# Design review: a minibinder against fructose-1-phosphate phosphatase YqaB

Target, YqaB: MTTSLPFDAVIFDLDGTLIDTELLCNETGVAACANLGHPVSMAFFEGLAGIDDTTRMQMIGTETGQPIDHGAFLAEWDRLCTLRFAEGVPLKAGALDLLGRIEGLGLPMAICTSSRRGPASEKVAAAGFGRFFRHVITFDDVKQPKPAPDPYLLAAEKLGIGPDRCLAFEDSDTGARSARAAGLHVVQIPDLHPPKQAHAHIVSATLLDGARQAGLLRD

Starting binder: GALTPAEKRVTFFVIMRMFSFRRGGDRDNEADERELYALNELLERDEITADEFHARAYAVLRR

All structures and binding outcomes here are computed predictions rather than measurements.

## R62A

Replacing the binder's Arg62 with alanine leaves the ranking about the same, so the starting binder remains the parent sequence. Near the end of helix 3, Arg62 rests against target His70 and Leu74, whereas alanine reaches only His70. The arginine's charge and its contact with Leu74 appear dispensable.

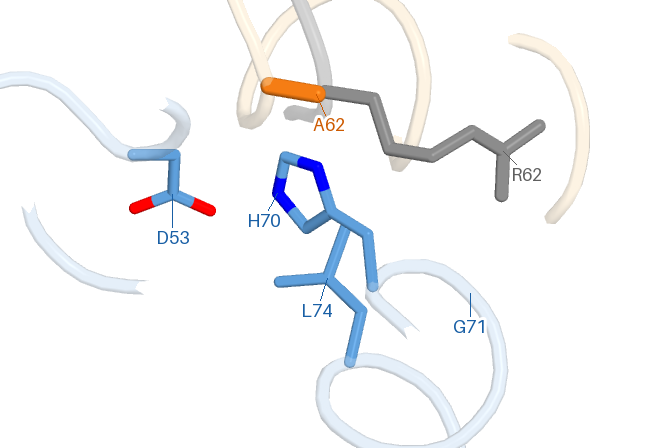
R62A beside target His70 and Leu74, with the old side chain in gray, the new one in orange and target residues in blue. Each close-up shows one of several predicted models, with close polar atoms joined by dashes; the text follows the consensus of the predictions, so the two can differ.

## M18E

The M18E mutant, in binder helix 1, is strongly disfavored by the calculation and is dropped. Met18 lies against target Leu74, Trp77 and Asp78, but with glutamate the binder has no reliable placement. A carboxylate probably suits this site poorly, since it would lose water beside hydrophobic side chains and face the like charge of Asp78.

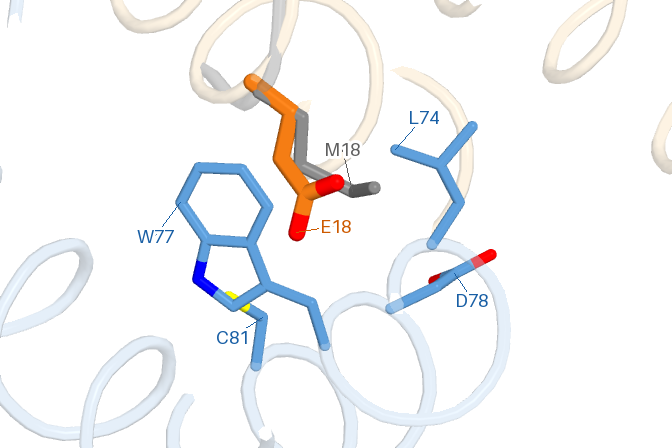
M18E overlaid on the parent's pose, with target Leu74, Trp77 and Asp78.

## L61H

L61H, in binder helix 3, is far inferior by the score, and leucine stays. Leu61 makes a hydrophobic contact with target Leu74, while the mutant yields no trustworthy complex. Histidine's flat, polar ring is plausibly a poor substitute where two leucines meet.

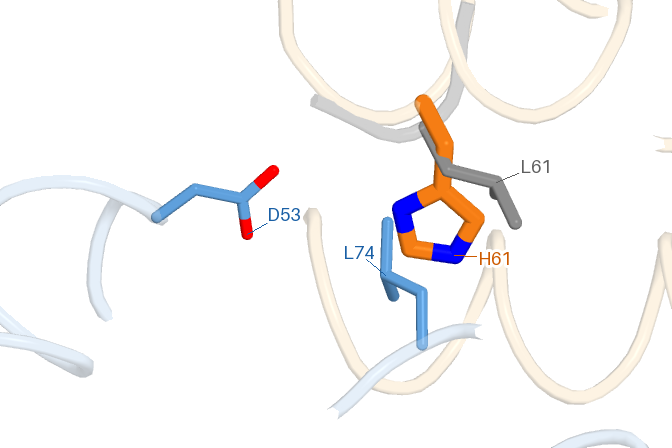
L61H overlaid on the parent's pose, with target Asp53 and Leu74.

## F21V

The calculation disfavors F21V, in binder helix 1, so the parent sequence stands. Phe21 nestles among target Phe45, Leu48, Ala49, Arg56 and Trp77, and its backbone hydrogen-bonds to that of Gly50. The mutant's position on the target is uncertain, but valine is probably too short to fill the space the ring occupies.

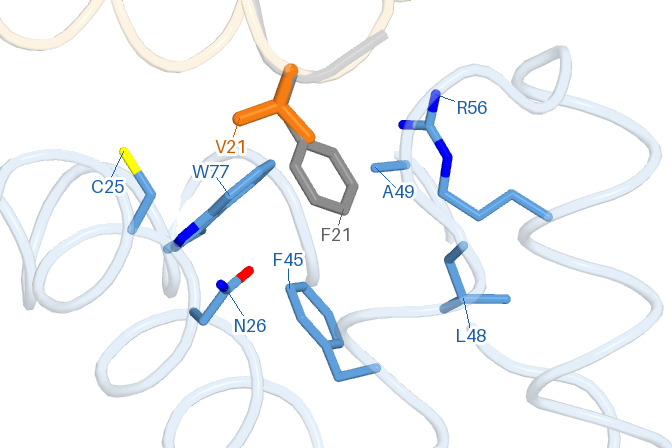
F21V superimposed on the parent's pose, with target Phe45, Leu48, Ala49, Arg56 and Trp77.

## M18V

With valine at binder position 18, the mutant is far inferior by the score and is set aside. No dependable model shows what becomes of methionine's contacts with target Leu74, Trp77 and Asp78. Because valine is nonpolar but short and branched near the backbone, the result suggests that hydrophobicity alone is insufficient here.

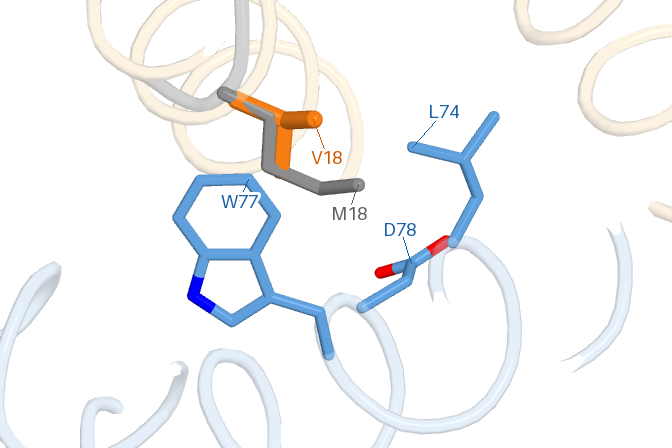
M18V superimposed on the parent's pose, with target Leu74, Trp77 and Asp78.

## M18Q

M18Q is heavily disfavored by the calculation, and the binder keeps Met18. Glutamine has roughly the length needed to reach target Leu74 and Trp77, yet the mutant is not convincingly docked. Its neutral, polar amide suggests that this site resists polarity as well as negative charge.

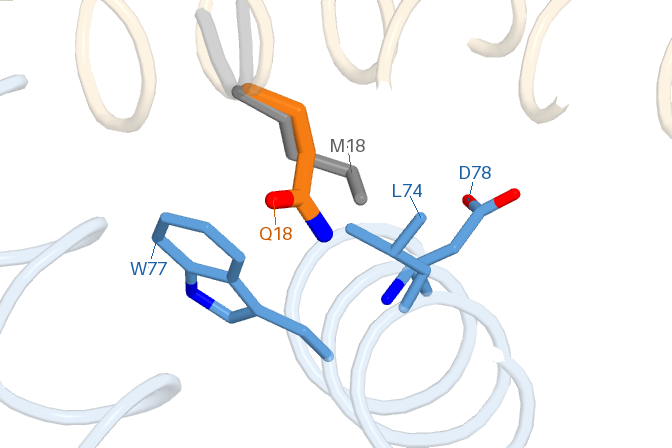
M18Q laid onto the parent's pose, with target Leu74, Trp77 and Asp78.

## R62N

Asparagine at binder position 62 is far inferior by the score and is not adopted. Where arginine meets target His70 and Leu74, this mutant offers no reliable interface to compare. Alanine is tolerated here, so losing arginine cannot be the whole cause, and the contacts do not explain the drop.

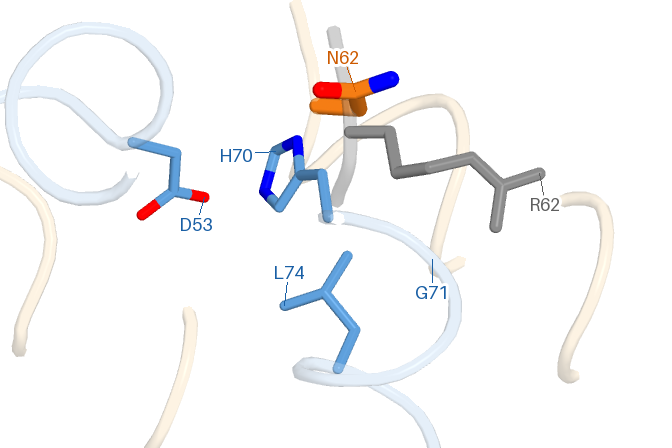
R62N with target Asp53, His70, Gly71 and Leu74.

## M18L

The binder edit M18L is disfavored by the calculation, though less severely than the other replacements of Met18, and is not kept. Its bound arrangement is again uncertain. Leucine preserves methionine's nonpolar character and approximate size, but adds a branch. Together, these mutants suggest that the target surface at Leu74, Trp77 and Asp78 prefers a long, flexible, unbranched hydrophobic chain.

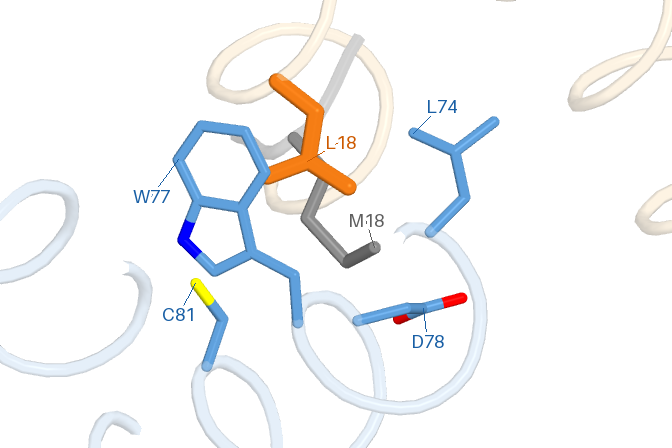
M18L with target Leu74, Trp77, Asp78 and Cys81.

## R17M

R17M, in binder helix 1, is strongly favored by the calculation, and this mutant becomes the parent sequence. Arg17 lies against target Thr21 and Cys25 and forms a salt bridge with Glu22. Methionine gives up that bridge, retains Thr21 and Cys25, and adds Leu24. Elsewhere, binder Arg9 loses contact with target Glu122.

The likely lesson is that this patch rewards nonpolar packing more than charge pairing. A salt bridge may not repay the cost of stripping water from a partly buried arginine.

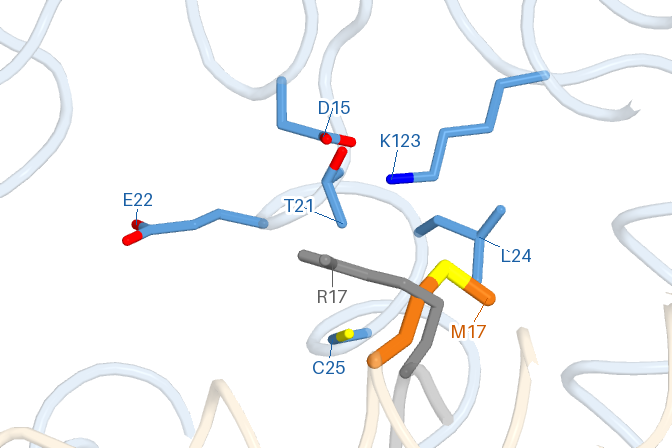
R17M with target Thr21, Glu22, Leu24 and Cys25.

## R62A on the R17M background

In the new parent sequence, R62A is neither favored nor disfavored by the calculation, and arginine is retained. Binder Arg62 leans on target His70 and Leu74, while alanine only grazes them, along with Asp53 and Thr54. Loosening this contact seems to cost little predicted binding.

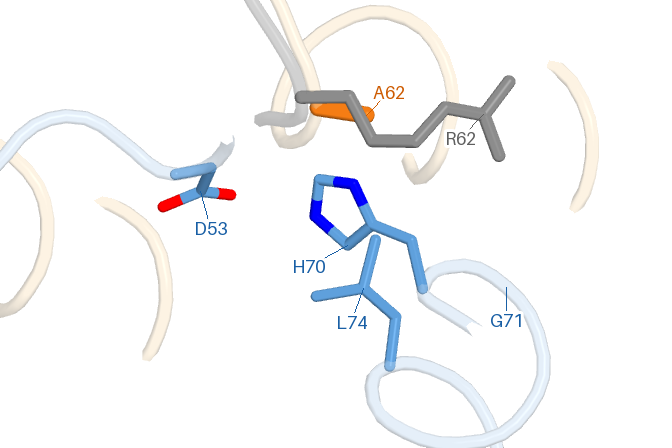
R62A with target Asp53, His70, Gly71 and Leu74.

## G25Q

G25Q, in a binder loop, is about level with the parent sequence by the score and is not carried forward. Glycine and glutamine alike only brush target Gly50, so the added side chain finds no substantial partner. Binder Arg9 regains contact with target Glu122, without evident benefit.

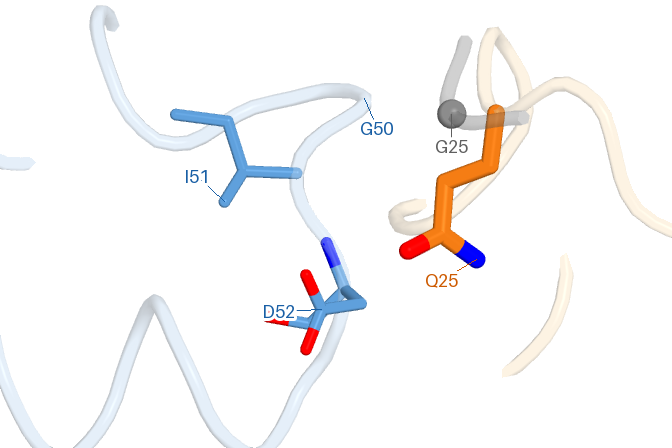
G25Q with target Gly50, Ile51 and Asp52.

## F13A

F13A, in binder helix 1, is superior by the score and joins R17M in the parent sequence. Phe13 contacts target Phe85, Pro119 and Lys123, whereas alanine sits against Pro119 and Glu122. Its neighbors gain contacts: binder Arg9 with target Glu122, binder Phe12 with target Pro119, and binder Val14 with target Phe85. Meanwhile, binder Arg9 and Phe21 lose target Gly118 and Leu48, respectively.

Removing the bulky ring may let the helix settle more comfortably against the target. Alanine's strong preference for helices could also contribute.

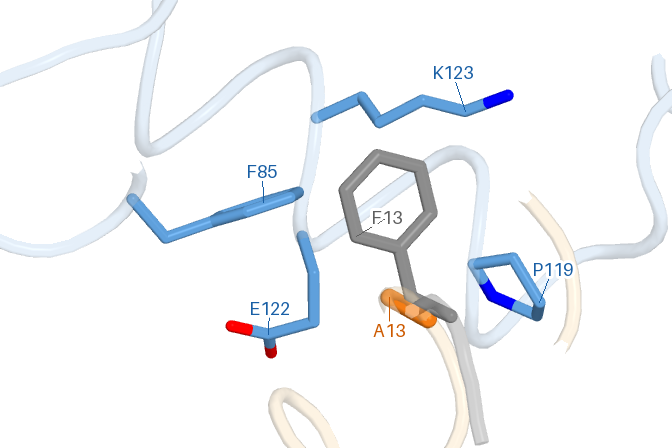
F13A with target Phe85, Pro119, Glu122 and Lys123.

## R62A on the F13A and R17M background

R62A makes no appreciable difference by the score, leaving the parent sequence unchanged. Of the binder arginine's target partners, alanine keeps His70 and loses Leu74. The similar result across backgrounds supports the view that this arginine contributes little.

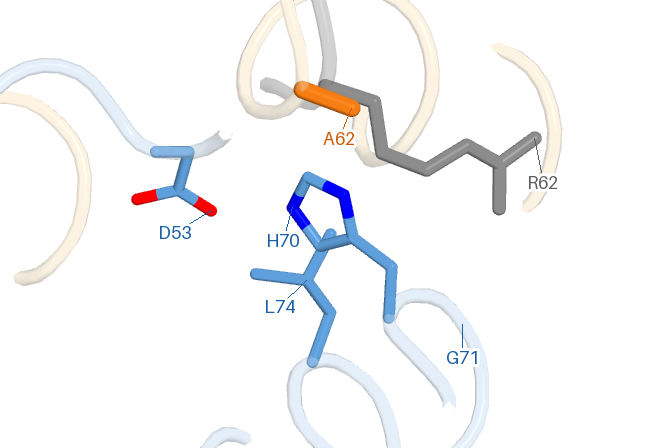
R62A near target Asp53, His70, Gly71 and Leu74.

## R22I

The calculation favors R22I, in binder helix 1, and the edit enters the parent sequence. Arg22 only skims target Ile51, Asp53 and Arg56, while isoleucine fits against Asp53 and Trp77. Relative to the parent's model, binder Met17 picks up target Cys25 and Cys81, and binder Phe21 loses target Ala49.

Isoleucine probably extends the hydrophobic cover that binder Met18 and Phe21 give target Trp77. Removing a positive charge near target Arg56 may help too, although this edit cannot separate the two effects.

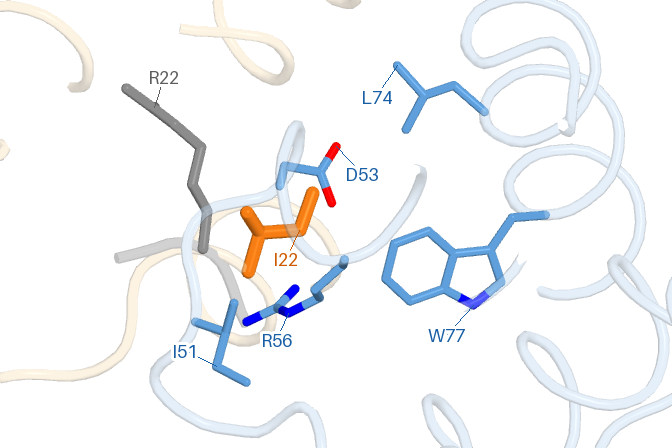
R22I with target Ile51, Asp53, Arg56 and Trp77.

## Y37W

Y37W, in binder helix 2, is roughly equivalent by the score, so tyrosine stays. Both rings lie against target Arg116, and the larger tryptophan also reaches Phe139. In helix 1, binder Val10 gains target Glu122, while binder Ala13 trades Glu122 for Phe85. Binder Met16 and Met17 lose target Pro119 and Cys25, respectively. These gains and losses may simply offset one another.

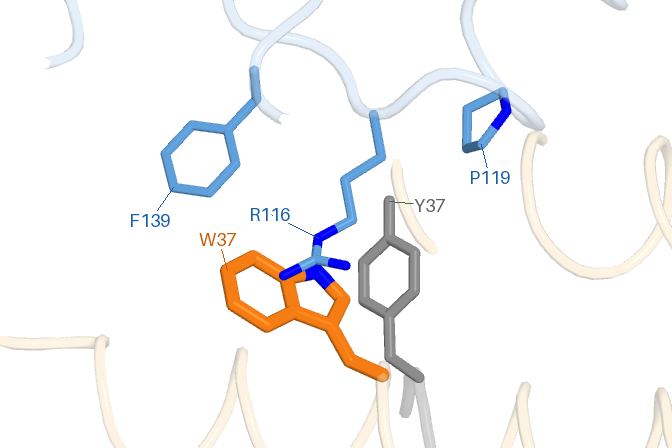
Y37W with target Arg116, Pro119 and Phe139.

## F13A, R17M and R22I together

The best design overall carries F13A, R17M and R22I. It is far superior to the starting binder by the score, and its interface is predicted with confidence.

Final binder: GALTPAEKRVTFAVIMMMFSFIRGGDRDNEADERELYALNELLERDEITADEFHARAYAVLRR

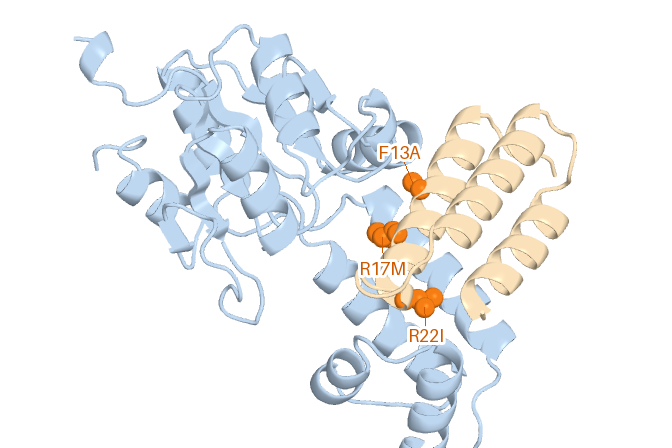
The whole final complex, with the target in pale blue, the binder in pale orange and the side chains changed by F13A, R17M and R22I as orange spheres.

The predictions favor a largely hydrophobic face on binder helix 1. Met17 suits the target patch formed by Thr21, Leu24, Cys25, Cys81 and Phe85. Around target Trp77, the preferred set is a flexible methionine at binder position 18, a large aromatic ring at 21 and a nonpolar isoleucine at 22. Position 13 does better with small alanine than with phenylalanine, while binder Val10 and Val14 cover target Phe85.

Helix 3 supplies a second surface, where binder Leu61 meets target Leu74 and is much preferred to histidine. Binder His54 and Tyr58 hydrogen-bond to target Asp78, and back on helix 1, Arg9 forms a salt bridge with target Glu122, although no edit tests these polar contacts.

The predictions argue against polar or branched replacements at binder position 18, shrinking Phe21, histidine at 61, asparagine at 62, and restoring arginine at 17 or 22. They are indifferent to G25Q, Y37W and R62A. What they favor most is well-fitted nonpolar packing along helix 1.